The target is the bacterial exodeoxyribonuclease 7 small subunit.

Target sequence: MKTEFLNGKEENMAKEKKIGLEELLKSEDPAKLMSGIKFENGMHLLEELVAQVEEGGLDLEKAMMSYERGIVVLDHLREVLSRAEQKLQVVQSDASGR

Starting binder sequence: SREARRALLEQLQRGQAIVAIEFLQASPDDPEVRAAVRRSAARFARFEAEEGGIDTEEARRFERQARSVLGQ

All structures and binding outcomes described here come from a structure prediction model, and none has been measured.

## Mutant 1: R5T/E32D

Introduced into the binder, R5T/E32D gives a predicted affinity that is conserved. In the first helix, R5 hydrogen-bonds to the backbone of target G56 and L58, whereas the shorter threonine only grazes target V53, L60 and A63. D32, in the second helix, keeps a negative charge beside target E40. The R5 hydrogen bonds appear dispensable, and the parent sequence is retained.

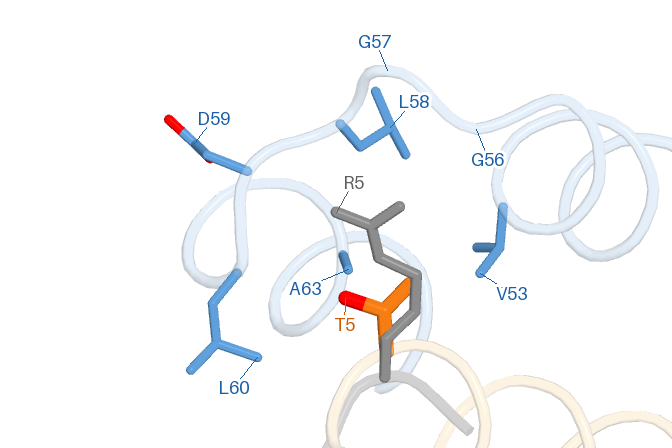
R5T near target G56, L58 and L60, with the old side chain gray, the new one orange and target residues blue. In every panel, a dashed line is a polar contact in that particular model; the text goes by what most predictions agree on, which may be fewer bonds.

## Mutant 2: R5K/L12P/R39Q

Against the parent sequence, R5K/L12P/R39Q loses heavily on predicted affinity, and the model cannot place it reliably. L12 normally lies against target V50, Y67 and G70, while R39 forms a salt bridge with target E47 that glutamine cannot make. Proline in mid-helix removes a backbone hydrogen bond and is a likely cause, although it is not tested alone.

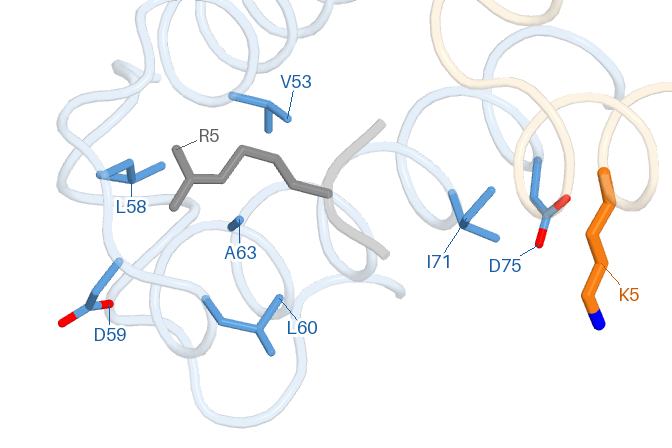
R5K overlaid on the parent pose, near target V53, L58 and L60.

## Mutant 3: F23I/A36Y

F23I/A36Y is predicted to bind far more weakly than the parent sequence, with no dependable binding mode. The F23 ring sits among target F39, L77, V80 and L81, and binder A36 meets the same F39 from the second helix. Isoleucine may underfill this hydrophobic patch, tyrosine may crowd it, or both.

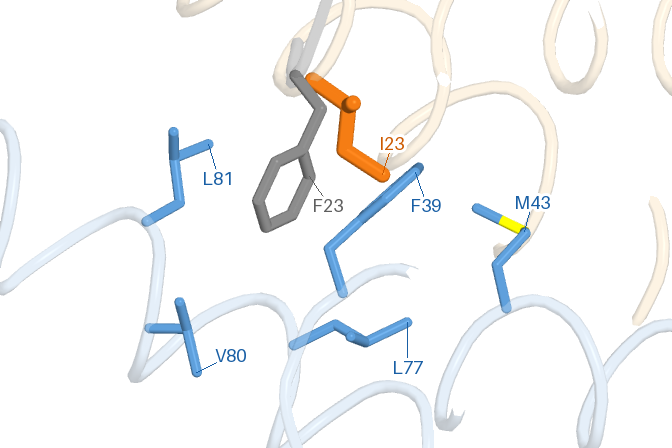
F23I overlaid on the parent pose, with target F39, L77, V80 and L81.

## Mutant 4: S1V/A4P/E32V

With S1V/A4P/E32V, the predicted affinity is essentially unchanged. V1 makes no lasting contact, P4 rests more firmly on target L60 than alanine does, and binder R5 gains target A63. V32 removes the like charge beside target E40 and also reaches F39. These plausible gains bring no net benefit, so the parent sequence stays.

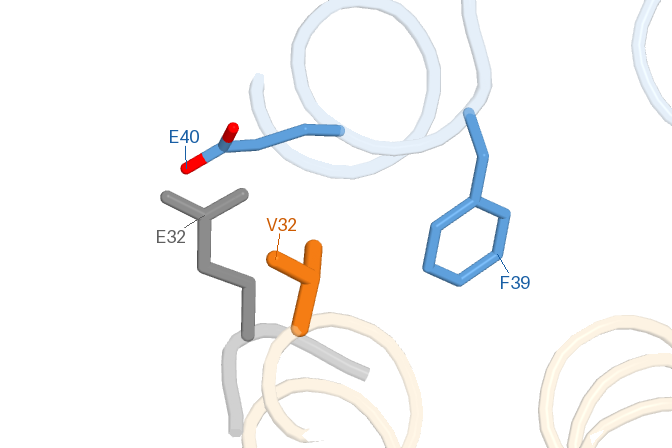
E32V beside target F39 and E40.

## Mutant 5: L9V/G15V

The L9V/G15V mutant loses by a wide margin on predicted affinity, and its placement is uncertain. L9 spans target V50, V53 and E54, which a shorter side chain may not manage. G15 lies just within reach of target L74, where there may be little room for valine. Two new β-branched residues could also destabilize the first helix.

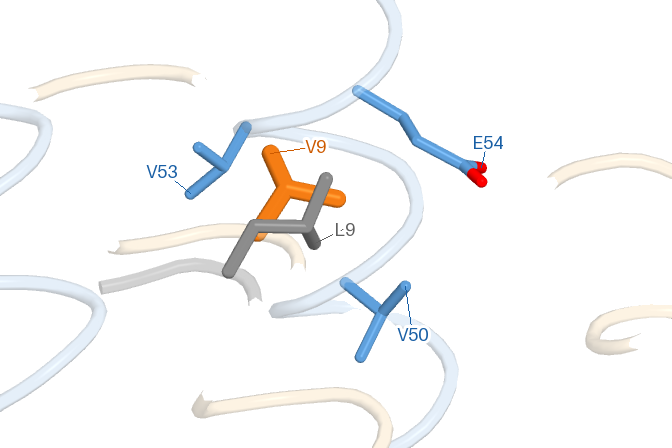
L9V with target V50, V53 and E54.

## Mutant 6: S27F/D29G

Compared with the parent sequence, S27F/D29G is predicted to bind more strongly. Both positions lie in the loop after the first helix and previously have no sustained target contact. F27 now covers target L81, A84 and L88, while G29 stays off the interface. Elsewhere, binder A4 gains target L60, R5 stops resting on target G56, and binder E50 approaches the like-charged target E54.

The added hydrophobic coverage may explain the gain, though glycine could also ease the turn. This mutant becomes the parent sequence.

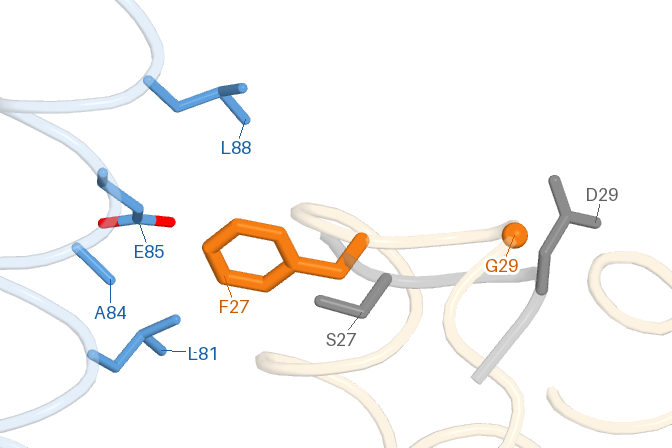
S27F/D29G with target L81, A84, E85 and L88.

## Mutant 7: A4S/F23E/R43I

A4S/F23E/R43I gives a predicted affinity that is severely compromised, and no reliable complex emerges. Glutamate at position 23 would put a charge against nonpolar target F39, L77, V80 and L81. Isoleucine cannot reproduce the salt bridge between R43 and target E54, and serine adds polarity beside target L60. Burying the charge is probably the costliest change.

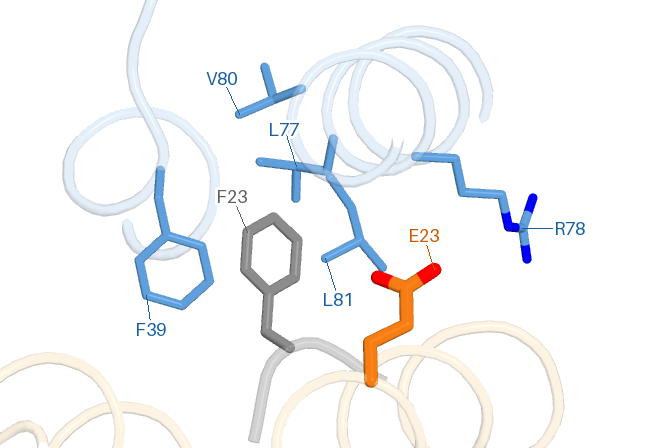
F23E overlaid on the parent pose, with target F39, L77, V80 and L81.

## Mutant 8: E22L/E32D

Against the parent sequence, E22L/E32D loses badly on predicted affinity and cannot be positioned with confidence. E32D, beside target E40, is tolerated in mutant 1, so suspicion falls on E22L. E22 forms a salt bridge with target R78 in the starting design, but only brushes R78 and L81 in this parent. Lost charge complementarity may contribute, though such light contacts do not account for so large a drop.

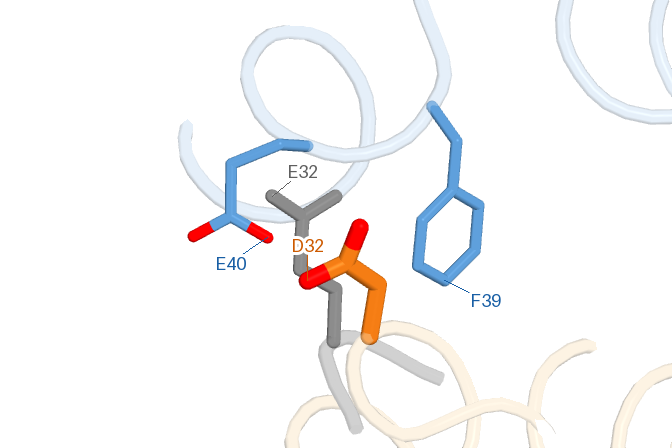
E32D overlaid on the parent pose, beside target F39 and E40.

## Mutant 9: L8I/Q16I

L8I/Q16I is stronger than the parent sequence in the prediction. I8 keeps the leucine's contacts with target A63, M64 and Y67 and adds V53. I16 replaces a polar side chain against target L46 and also reaches M43. Binder A4 loses target L60 and F27 loses target L81, while binder E50 moves away from target E54.

Both isoleucines plausibly fit the nonpolar surface better, but their contributions cannot be separated. The pair is carried forward.

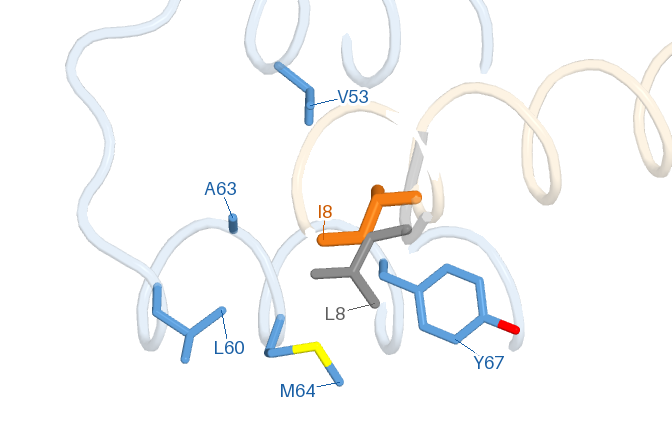
L8I among target V53, A63, M64 and Y67.

## Mutant 10: I8A/L12Q

Introduced into the binder, I8A/L12Q sharply lowers predicted affinity and leaves the binding mode unresolved. Positions 8 and 12 sit one helical turn apart, and both touch target Y67. Alanine removes most of the bulk facing target V53, A63 and M64, and glutamine brings an amide against target V50 and G70. Together they probably dismantle a hydrophobic anchor.

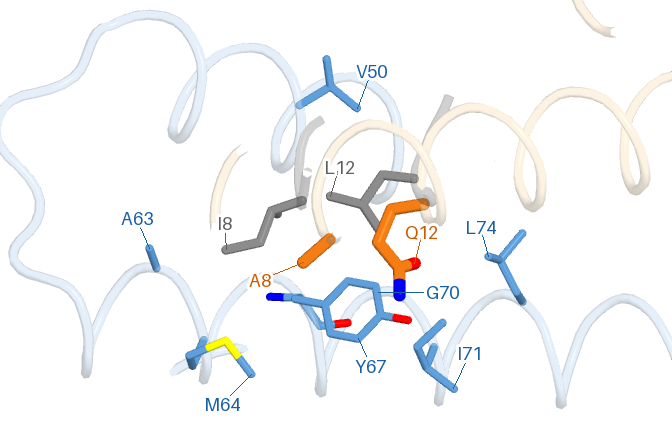
I8A/L12Q overlaid on the parent pose, with target V50, A63, M64, Y67 and G70.

## Mutant 11: F23Y/R43L

F23Y/R43L falls far behind the parent sequence on predicted affinity. The binder shifts on the target, with Y23 keeping target F39 and L81 but losing L77 and V80. L43 gives up the arginine's contact with target V50 and its salt bridge to E54. Binder I16 loses target M43, and V19 takes over from A36 against target F39.

The tyrosine hydroxyl may be poorly accommodated in the nonpolar patch, though the lost salt bridge could matter as much.

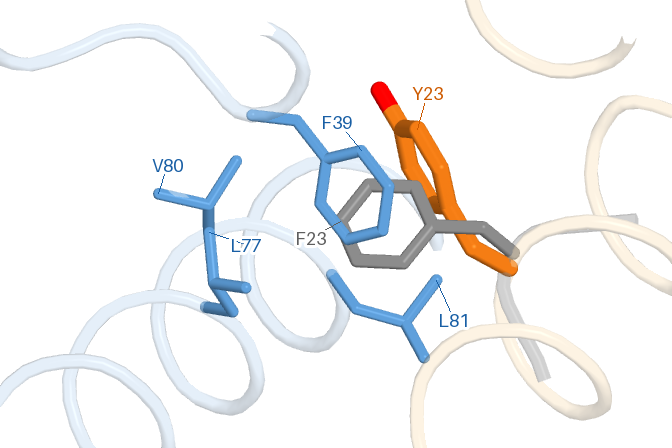
F23Y with target F39, L77, V80 and L81.

## Mutant 12: A26V/A36P

Relative to the parent sequence, A26V/A36P is predicted to be weaker. At the end of the first helix, V26 turns glancing contacts with target L81 and E85 into firm ones. P36 touches target F39 and M43 just as alanine does. The contacts therefore do not explain the loss, which may reflect strain from proline in the second helix.

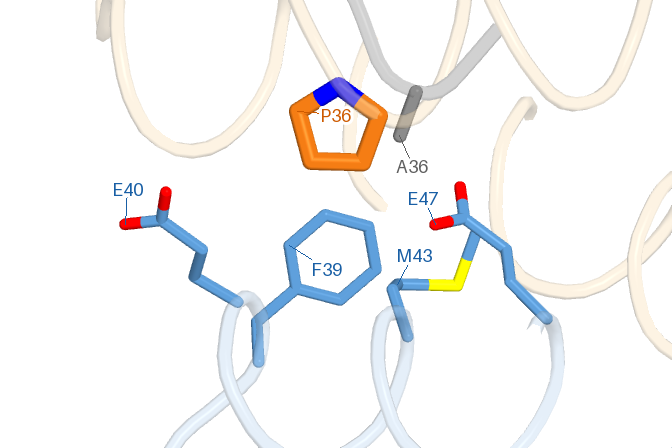
A36P with target F39, E40, M43 and E47.

## Mutant 13: L12F/V19L/E22Q

L12F/V19L/E22Q greatly reduces predicted affinity, and the model finds no convincing arrangement. The mutations enlarge both the side chain facing target V50, Y67 and G70 and the one facing target L74, L77 and R78. Glutamine also removes the charge that pairs E22 with target R78 in this parent. Overfilling and the lost salt bridge are both plausible causes.

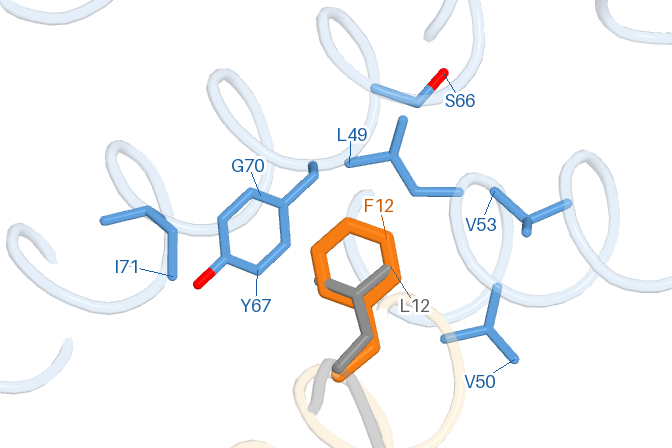
L12F with target V50, Y67 and G70.

## Mutant 14: A26V/E32V/F62L

Against the parent sequence, A26V/E32V/F62L wins on predicted affinity. V26 again settles against target L81 and E85, which supports proline as the liability in mutant 12. V32 contacts target F39 and E40 without the glutamate's repulsion. L62, in the third helix, is off the interface, as is the phenylalanine it replaces. Binder R39 no longer lies closely against target E47.

E32V brings no net gain in mutant 4, so the benefit may depend on the combination or the background. All three mutations are kept.

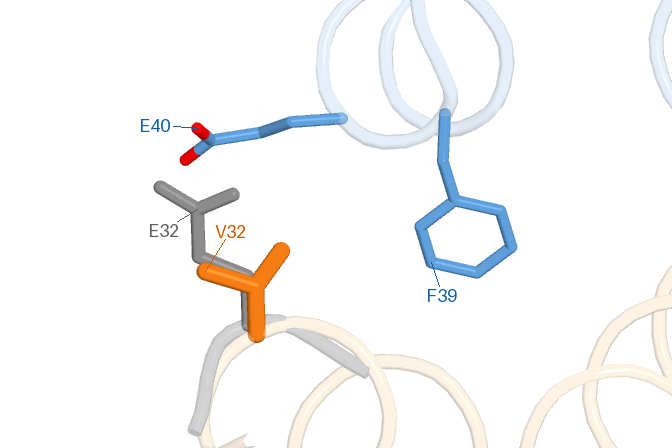
E32V against target F39 and E40.

## Mutant 15: A7Q/A17L/E57P

A7Q/A17L/E57P is predicted to bind more strongly than the parent sequence. Positions 7 and 17 in the first helix and 57 in the third have no persistent target contact before or after mutation. The contacts offer no explanation, and an effect on the binder's own fold is only a possibility. This mutant becomes the parent sequence.

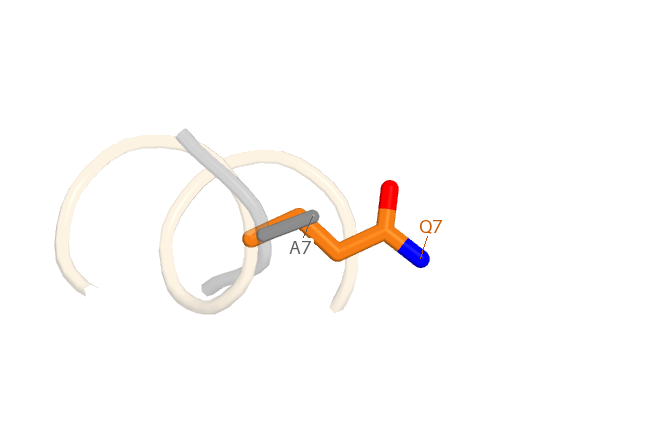
A7Q, with no target residue close enough to be drawn.

## Mutant 16: I16M/F27S

Introduced into the binder, I16M/F27S leaves predicted affinity about the same. M16 keeps target M43 and L46 and extends to E47, and binder E22 gains target L81. S27 gives up the phenylalanine's remaining contact, target A84. Either these changes offset one another, or F27 matters little now that V26 lies next to it. The parent sequence is retained.

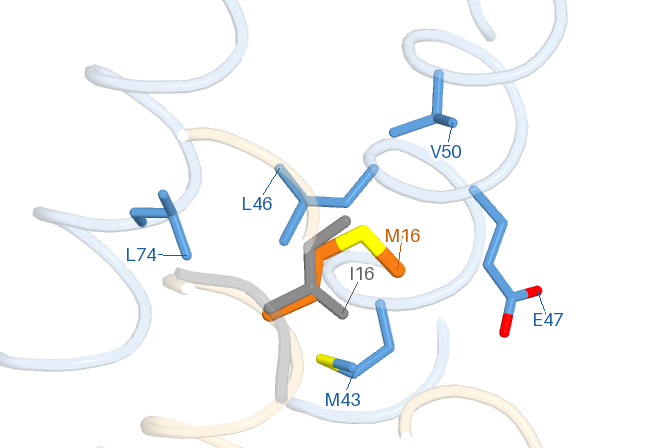
I16M with target M43, L46 and E47.

## Mutant 17: L9W/V19E

Against the parent sequence, L9W/V19E loses on predicted affinity. W9 touches target V53 and E54 but loses V50, and binder R5 moves from target V53 to A63. E19 keeps the valine's neighbors, target L74, L77 and R78, but forms no salt bridge with the arginine. An unpaired charge beside leucines and an ill-fitting indole may each contribute, and neither mutation is kept.

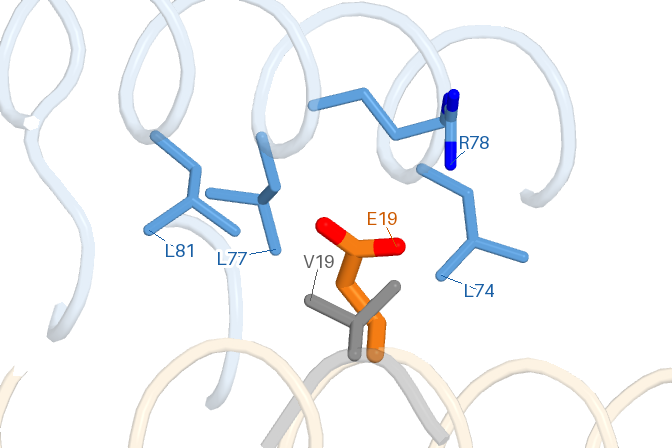
V19E with target L74, L77 and R78.

## Final design and requirements of the target

The best design is mutant 15, which carries A7Q/L8I/Q16I/A17L/A26V/S27F/D29G/E32V/E57P/F62L. It is predicted to bind far more strongly than the starting design, through a confidently modelled interface.

Final binder sequence: SREARRQILEQLQRGILIVAIEFLQVFPGDPVVRAAVRRSAARFARFEAEEGGIDTPEARRLERQARSVLGQ

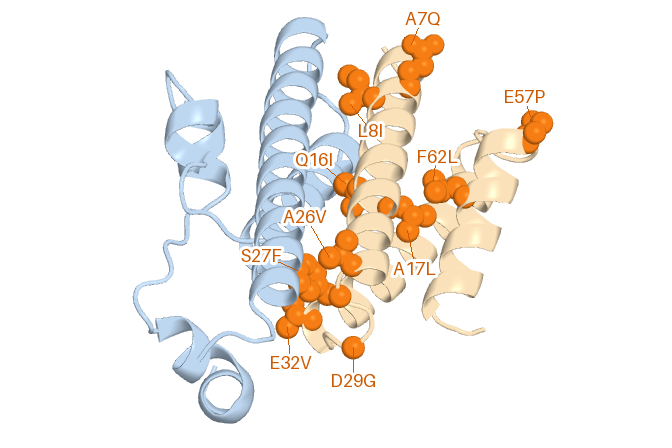
The final complex, with the target pale blue, the binder pale orange and side chains that differ from the start as orange spheres.

The predictions favor a long hydrophobic stripe on the binder's first helix, though every mutation is judged in combination with others. At one end, I8, L9 and L12 supply medium-sized aliphatic side chains to target V50, V53, A63, M64 and Y67. In the middle, isoleucine or methionine at position 16 meets target M43 and L46, and V19 meets target L74 and L77. At the other end, F23 occupies the patch formed by target F39, L77, V80 and L81, and every mutant replacing it fares much worse. V26 and F27 extend the stripe toward target L81 and A84, although F27 appears replaceable.

On the second helix, the predictions favor small nonpolar residues at 32, 33 and 36 around target F39. Charge is best kept where it has a partner, with R39 at target E47, R43 at target E54 and E22 near target R78, although that last salt bridge is not consistently present. The predictions disfavor proline at 12 or 36, polar or charged residues at 12, 19 or 23, and large changes in side-chain size along the stripe.